# Editing a nanobody against a BFD-like [2Fe-2S] binding protein

The target is the BFD-like [2Fe-2S] binding protein from Heliophilum fasciatum.

Target sequence: MAGNRTICATHDVDYLSIRKAMCAGARTTEELIKMAGVCAACDGCKTELDGILASVCGCKKVSLQAVVDAVNNGANTVEKVSEITGAGTGDGCGKCKVLIRNIIELGR

Starting nanobody, numbered sequentially along the chain: QVQLVESGGGLVQAGGSLRLSCAASGSVDIINSIGWYRQAPGKERELVAAIFIRYDNIYYADSVKGRFTISRDNAKNTVYLQMNSLKPEDTAVYYCAALDDYSFAMYWGQGTQVTVSS

In silico complex, binder last:
């Protein structure tokens, strides 16, 4: 995952706060407004939120949908998901693995 | 490490009320959020309500808004879910969960059954 940075300048909400909300279950912009406090209207939000929500692993460019599909096809461990998708296999991907585990637990 | 103990589940008729409690112990300083998830047989685990401590904001799922209230007693390190106007579709195992602010890992309680009869 990329280092931390401000995404929503209006409310001073950073990338890690958005990822924490995703680990708690946020999957839509509306949920990020409620759970992370993003405004969804500033340049940072318009530029970045859709991409952040759609991605599990930036360094390996693995989408959230690819991980969900692997889980729905029976991958029930972080290791199996990583084998299928490549997610979580890069250096510094510790928090990607946590999000993968949460997707397994939540089914989404 | 954080330990979570749920209580308050049970059987109730539709229209009734229950109050769930989640007592947190251990390294409670690290908690970013604490909330309630539920899972009915054959369904995905659903976030019901949560308190996000850093910004002091509260989330409710649309299916429970207006009927459920989450609250926190800081002195007891306890979070409550007041469930009013219960419906049969609220039947599920309810889990308390806490998110670690540093690692982003979730700590889960063992779950408490809530059954709403028609």
């Amino acid at each position: 995952m990329a280092g931390n940075r401000t995404i929503c300048a209006t409310h001073d909400v950073d990338y890690l706060s958005i990822r924490k909300a995703m680990c708690a279950g946020a999957r839509t912009t509306e949920e990020l407004i409620k759970m992370a406090g993003v405004c969804a209207a500033c340049d940072g939000c318009k530029t970045e939120l859709d991409g952040i929500l759609a991605s599990v692993c930036g360094c390996k460019k693995v989408s959230l949908q690819a991980v969900v599909d692997a889980v729905n096809n029976g991958a029930n461990t972080v290791e199996k998901v990583s084998e299928i998708t490549g997610a979580g296999t890069g250096d510094g991907c510790g928090k990607c693995k946590v999000l993968i585990r949460n997707i397994i637990e939540l089914g989404r | 490490q954080v330990q979570l103990v749920e209580s308050g589940g049970g059987l109730v008729q539709a229209g009734g009320s229950l109050r769930l409690s989640c007592a947190a112990s251990g390294s409670v300083d690290i908690i970013n959020s604490i909330g309630w998830y539920r899972q009915a047989p054959g369904k995905e685990r659903e976030l019901v309500a949560a308190i996000f401590i850093r910004y002091d904001n509260i989330y409710y799922a649309d299916s429970v808004k207006g009927r459920f209230t989450i609250s926190r007693d800081n002195a007891k390190n306890t979070v409550y879910l007041q469930m009013n106007s219960l419906k049969p579709e609220d039947t599920a195992v309810y889990y308390c969960a806490a998110l670690d602010d540093y690692s982003f890992a979730m700590y889960w309680g063992q779950g408490t059954q809530v059954t709403v009869s028609s």

All structures and changes in binding described here come from computation, not measurement.

## CDR3 along the target's K20 helix

What happens when the nanobody takes L99->F, D101->P and S103->T together? L99 rests against the target's K20, C23 and A24, D101 holds K20 by a salt bridge and a backbone hydrogen bond, and S103 grazes V98.

Prediction: The variant ranks far worse, and no reliable bound structure emerges. Proline has neither aspartate's charge nor a backbone NH, while phenylalanine may crowd the helix, but the effects cannot be separated.

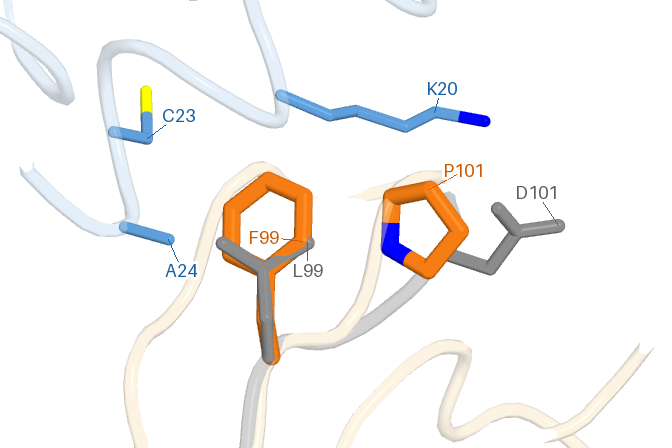
L99->F and D101->P overlaid on the parent pose near K20, C23 and A24, with old side chains gray, new ones orange and target residues blue. Only one of the repeated predictions is pictured each time, with dashes for its possible hydrogen bonds; the text counts only contacts that most of the models share.

What does L99->K do alone, at the leucine lying against the target's K20, C23 and A24?

Prediction: It strongly destabilizes the complex, leaving the nanobody's placement uncertain. A positive charge probably suits neither the small nonpolar side chains here nor the nearby K20.

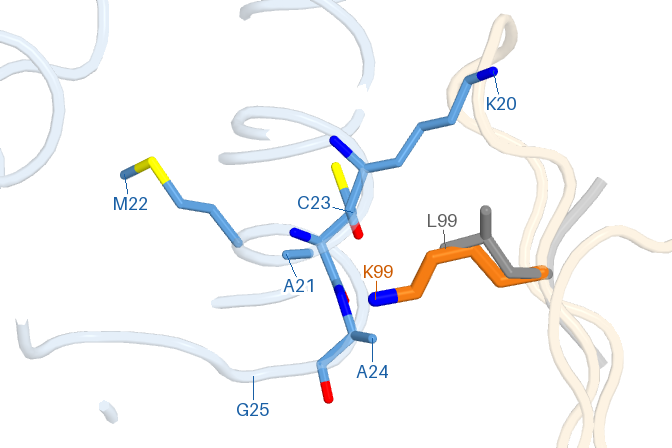
L99->K overlaid on the parent pose, beside target residues K20 through G25.

How does the combination of Y59->R, L99->I and S103->P fare? Y59 in CDR2 leans on the target's K34 and M35, L99 covers K20, C23 and A24, and S103 just reaches V98.

Prediction: This is a much poorer binder, with no dependable pose. Isoleucine branches closer to the backbone than leucine, proline restricts the loop, and arginine brings positive charge toward K34. Any of these could be responsible.

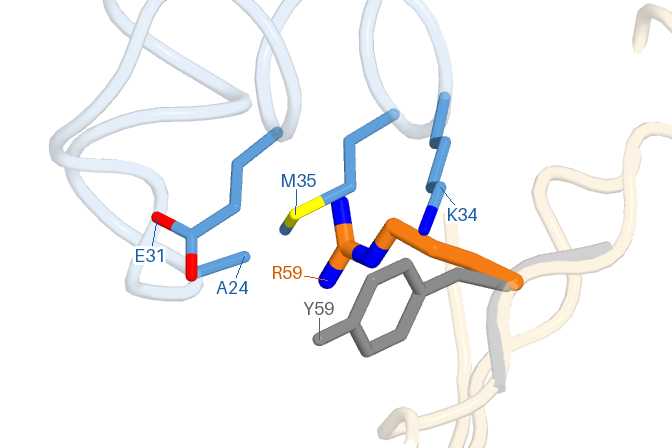
Y59->R overlaid on the parent pose, with target residues E31, K34 and M35.

## CDR2 and the surface around M35

What follows from Y59->F, which removes the hydroxyl from the ring touching the target's K34 and M35?

Prediction: The edit is neutral, and the parent sequence stays. Phenylalanine meets the same residues, suggesting that the contact relies on the side chain's carbon surface and has little need of the hydroxyl.

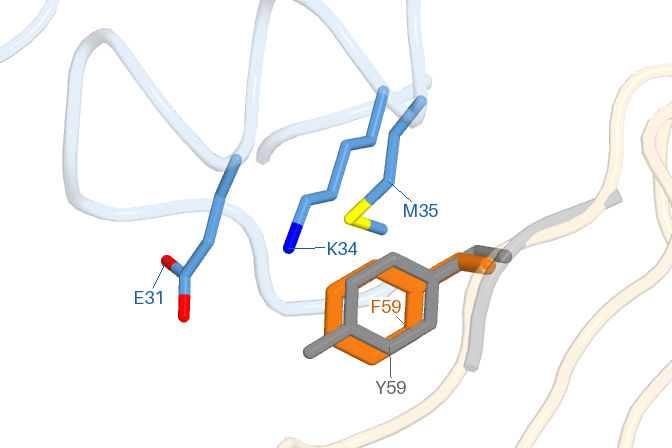
Y59->F beside target residues E31, K34 and M35.

The nanobody's F52 also sits against the target's M35. What is the effect of F52->W?

Prediction: Binding is severely impaired, and the complex cannot be modelled with confidence. Aromatic rings generally pair well with methionine, so the likely difficulty is a lack of room for the larger indole.

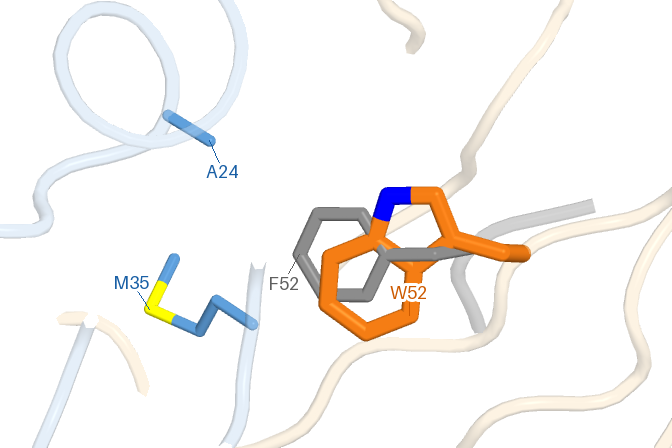
F52->W overlaid on the parent pose, near target residues A24 and M35.

And R54->Y, where the nanobody's arginine only brushes the target's S17?

Prediction: It is strongly deleterious, yielding no trustworthy pose. Such a faint contact does not explain so large a loss. The arginine may instead help to shape CDR2.

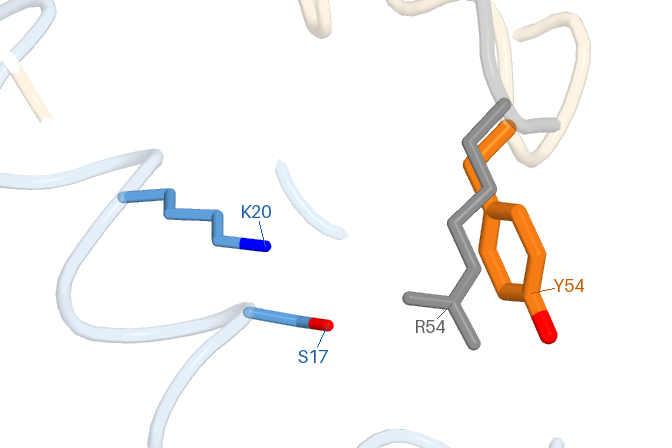
R54->Y with target residues S17 and K20.

## The CDR3 tip near K95 and V98

How does the complex respond to Y102->S, at a nanobody tyrosine that makes only glancing contact with the target's K95?

Prediction: Binding is essentially unchanged, so the parent sequence is retained. Serine keeps the same faint contact, which suggests that the ring adds little in this design.

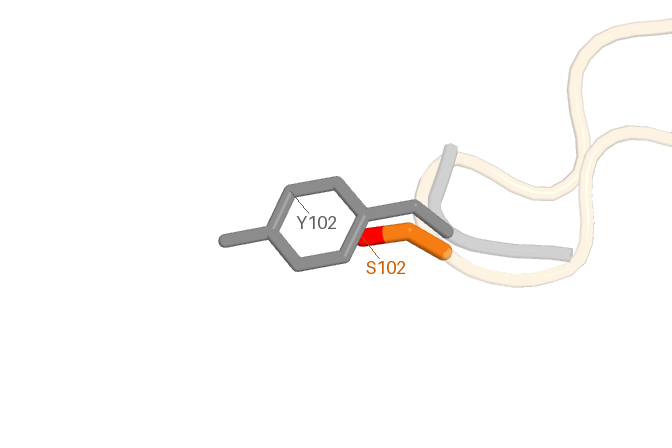
Y102->S, with no target residue close enough to be drawn.

What about S103->T by itself, at the serine that skims the target's V98?

Prediction: The variant ranks about level with the parent sequence and is not adopted. Threonine lightly touches both K95 and V98, and its extra methyl seems harmless. The first variant's loss therefore probably arose at position 99, position 101 or both.

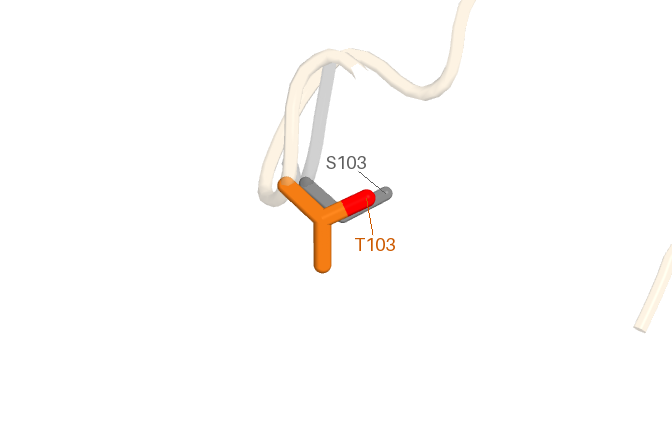
S103->T, with no target residue near enough to appear.

That same serine near the target's V98 now undergoes S103->K. What results?

Prediction: The complex is greatly destabilized, and no convincing arrangement is found. Unlike serine and threonine, lysine is long and positive, so it may be repelled by the target's K95 or disturb the loop.

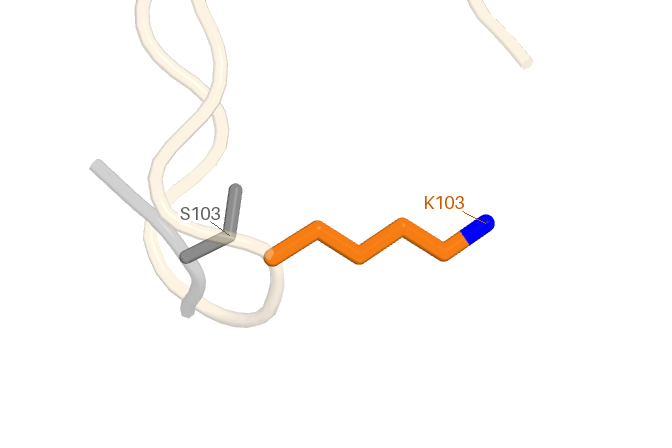
S103->K, shown without target residues because none is close enough.

The nanobody's F104 nestles among the target's L16, R19, K20, C23 and K95. How does F104->R turn out?

Prediction: It makes a far poorer binder, whose position on the target is unresolved. Lysine and arginine have greasy stems that can cradle a nonpolar group, but their tips are positive. Another arginine among them probably meets repulsion.

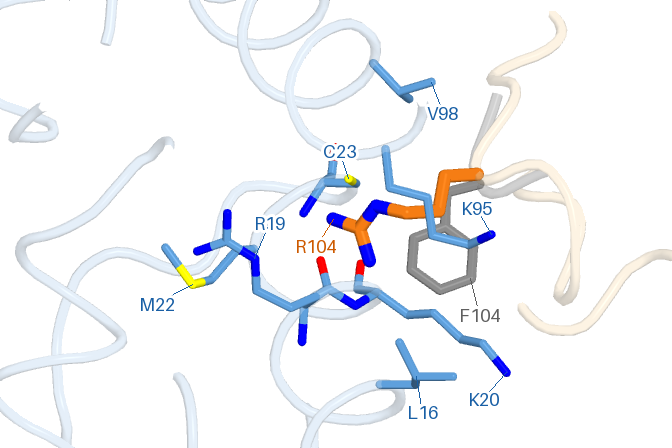
F104->R overlaid on the parent pose, among L16, R19, K20, C23, K95 and V98.

What comes of R54->H, Y59->R and F104->A at once? R54 grazes the target's S17, Y59 lies on K34 and M35, and F104 fills the patch between L16, R19, K20, C23 and K95.

Prediction: The set is highly deleterious, with no credible pose. Alanine would leave that patch largely uncovered, but R54 has already proved sensitive and Y59->R has not been tried alone, so the cause remains open.

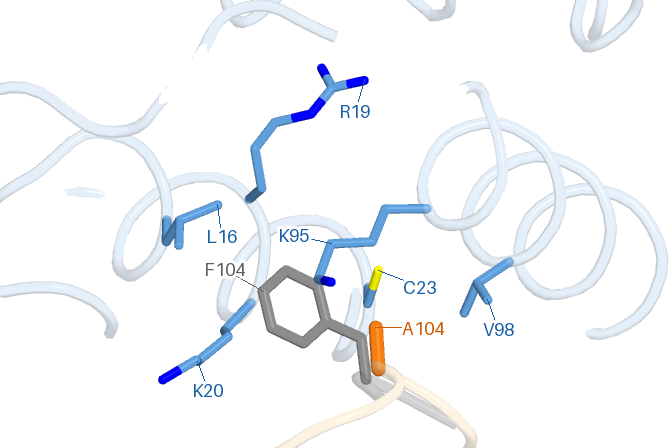
F104->A overlaid on the parent pose, facing L16, R19, K20, C23 and K95.

## CDR1, CDR2 and CDR3 around K20 and M35

In CDR1, N32 makes only marginal contact with the target's K20. What does N32->W bring?

Prediction: It improves binding, and this variant becomes the parent sequence. Tryptophan settles against K20 and A21. Its broad ring probably covers lysine stem and alanine surface that the short, polar asparagine left exposed.

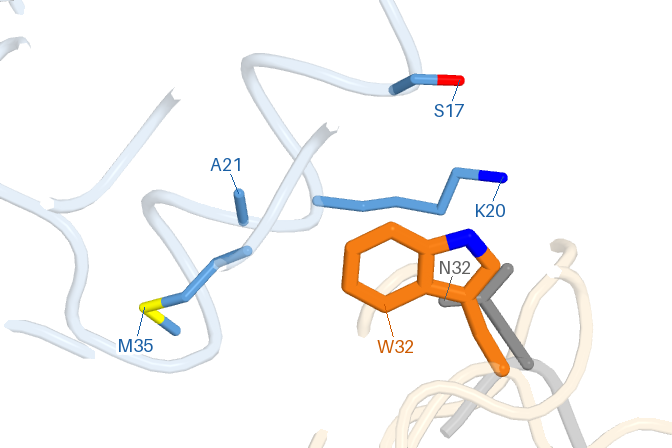
N32->W with target residues S17, K20, A21 and M35.

With W32 in place, what is the effect of Y55->H, at a CDR2 tyrosine that lightly touches the target's S17 and A36?

Prediction: The edit stabilizes the complex and joins the parent sequence. Histidine forms a hydrogen bond to the backbone of M35. The smaller ring appears to place a polar nitrogen where the target's main chain can use it.

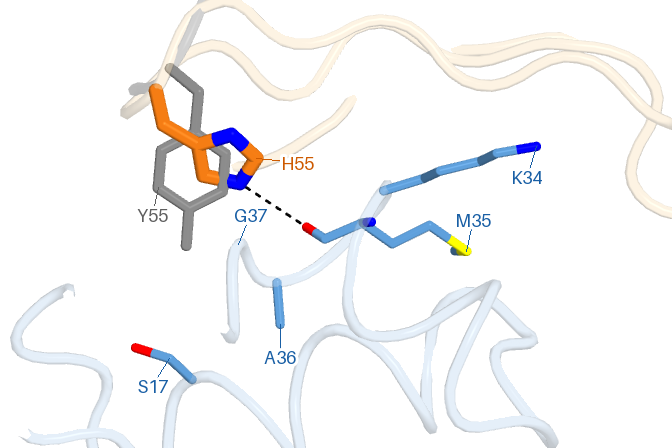
Y55->H near target residues S17, M35, A36 and G37.

How do D56->G, Y59->K and F104->M behave as a group? D56 has no persistent contact with the target, Y59 rests on K34 and M35, and F104 meets L16, R19, K20, C23 and K95.

Prediction: The variant ranks better, and all three edits pass into the parent sequence. G56 still makes no lasting contact, K59 keeps K34 and M35, and M104 keeps the phenylalanine's partners except L16. Elsewhere, the nanobody's K65 no longer sits near the like-charged K34, although its R54 now lies close to K20.

Glycine may ease the CDR2 turn, lysine's stem may stand in for the tyrosine ring, and flexible methionine may mold to its patch. None is tested alone, so the gain belongs to the group.

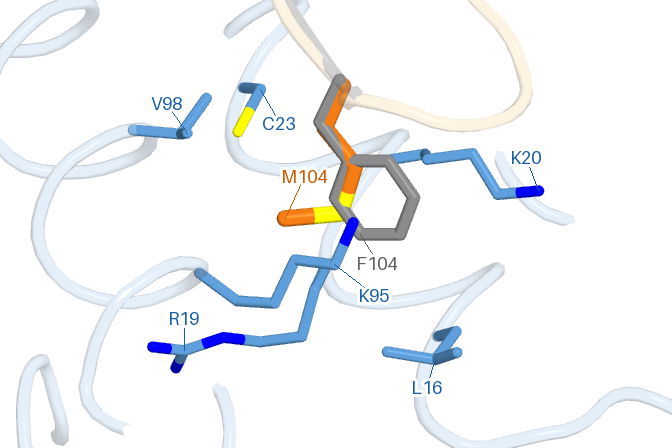
F104->M among target residues L16, R19, K20, C23, K95 and V98.

## Loop contacts with A24, M35 and K95

In this parent sequence, L99 still covers the target's K20, C23 and A24. What does L99->N do?

Prediction: It sharply impairs binding, and the model settles on no firm pose. Asparagine is roughly leucine's shape but polar, which suggests that the site wants a nonpolar surface. The variants carrying phenylalanine or isoleucine hint that shape matters too, though both had other edits.

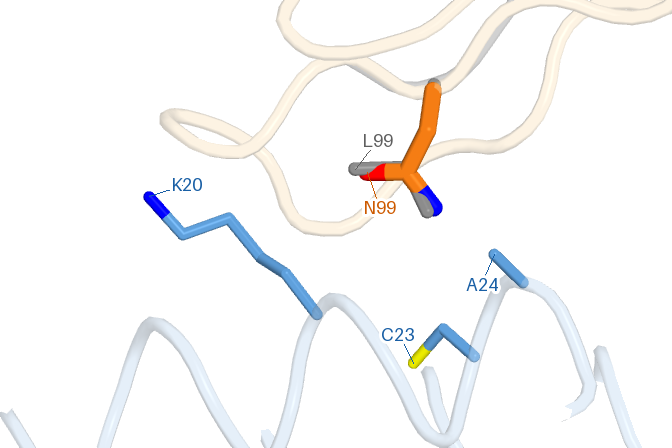
L99->N overlaid on the parent pose, next to K20, C23 and A24.

What happens with F52->Y, H55->F and Y102->I? F52 touches the target's M35, H55 hydrogen-bonds to the M35 backbone and leans on A36, and Y102 by now has a backbone hydrogen bond with K95.

Prediction: Together they rank far below the parent sequence, without a reliable complex. Phenylalanine cannot reproduce a histidine side chain's hydrogen bond, but the other two edits could contribute as much or more.

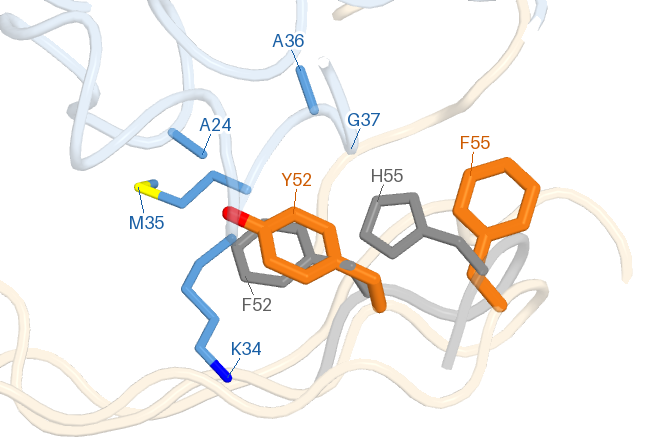
H55->F and F52->Y overlaid on the parent pose, near A24, K34, M35 and A36.

How does the nanobody respond to W32->T, H55->D and N57->E? W32 lies over the target's K20 and A21, H55 bonds to the M35 backbone and touches A36, and N57 bonds to the K34 backbone.

Prediction: The result is a much poorer binder with an undetermined pose. Threonine offers far less surface than tryptophan, and carboxylates cannot normally donate hydrogen bonds to backbone carbonyls. Both explanations are plausible, and neither is isolated.

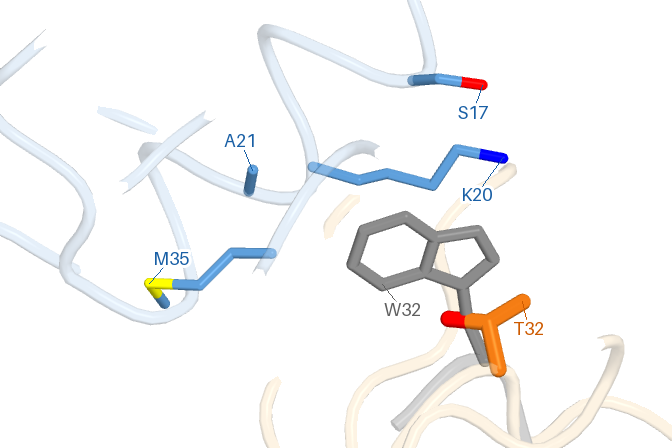
W32->T overlaid on the parent pose, with S17, K20, A21 and M35.

What does Y102->W do to the residue whose backbone is hydrogen-bonded to the target's K95?

Prediction: It is strongly deleterious. W102 holds no stable contact with the target, the nanobody's H55 loses M35 and A36, and its R45 no longer rests on L106. Serine was tolerated here in the starting design, so the added bulk may shift CDR3 and tilt the whole nanobody.

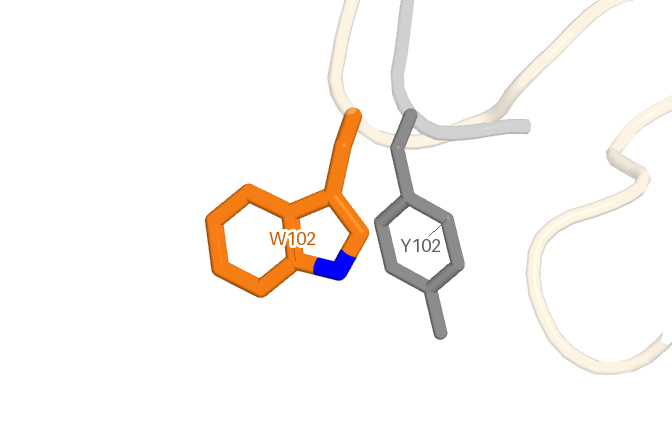
Y102->W, with no target residue within drawing range.

And F52->Y alone, which adds a hydroxyl to the ring lying against the target's M35?

Prediction: The complex is heavily destabilized, and no pose can be trusted. This edit could by itself account for the loss in the earlier variant that included it. Tyrosine and tryptophan are both larger and more polar than phenylalanine, pointing to a snug, nonpolar site.

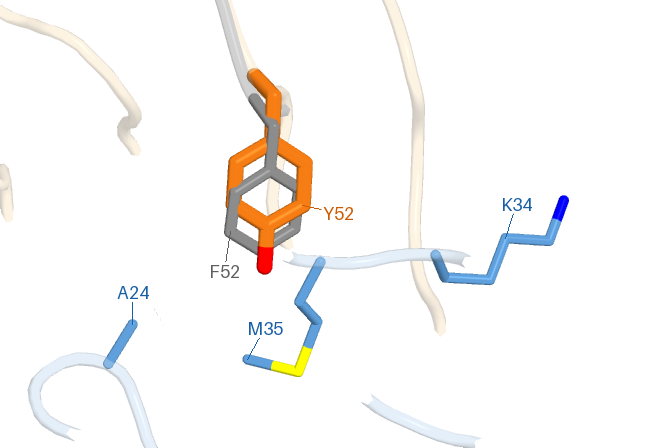
F52->Y overlaid on the parent pose, beside A24, K34 and M35.

## What the target asks of a binder

The best design carries N32->W, Y55->H, D56->G, Y59->K and F104->M. It is a far better predicted binder than the starting nanobody, and its interface is modelled with confidence.

Final sequence: QVQLVESGGGLVQAGGSLRLSCAASGSVDIIWSIGWYRQAPGKERELVAAIFIRHGNIKYADSVKGRFTISRDNAKNTVYLQMNSLKPEDTAVYYCAALDDYSMAMYWGQGTQVTVSS

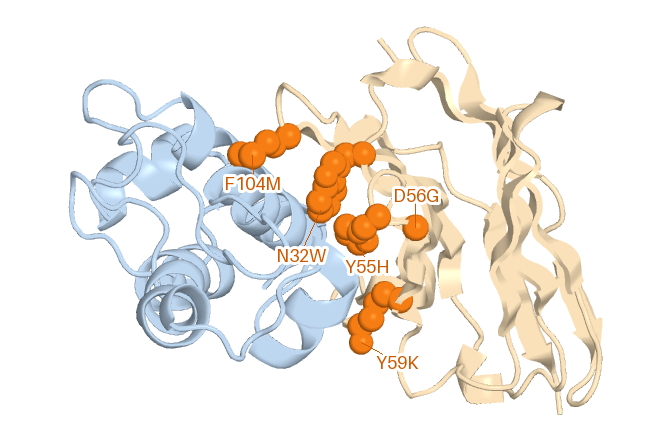
The whole final complex, with the target pale blue, the nanobody pale orange and side chains that differ from the start as orange spheres.

The predictions favor nonpolar cover for the target's helix around K20: tryptophan at nanobody position 32, leucine at 99, and methionine or phenylalanine at 104. D101 answers the charge of K20, although it is never edited alone.

Around the target's K34 and M35, they favor phenylalanine at 52 and histidine at 55, which joins N57 in hydrogen-bonding to the target's backbone. Position 59 is more forgiving, accepting tyrosine, phenylalanine or, alongside other edits, lysine. The unedited framework completes the modelled interface, with L47 on M35, Y37 bonded to the A24 backbone, and E44, R45 and W108 along the target's C-terminal end.

The predictions argue against positive charge at 99, 103 or 104, a polar residue at 99, larger rings at 52 or 102, and tyrosine in place of R54. Lightly touching positions deserve individual attention, since they supply both computed gains, at 32 and 55, and large losses, at 54 and 103.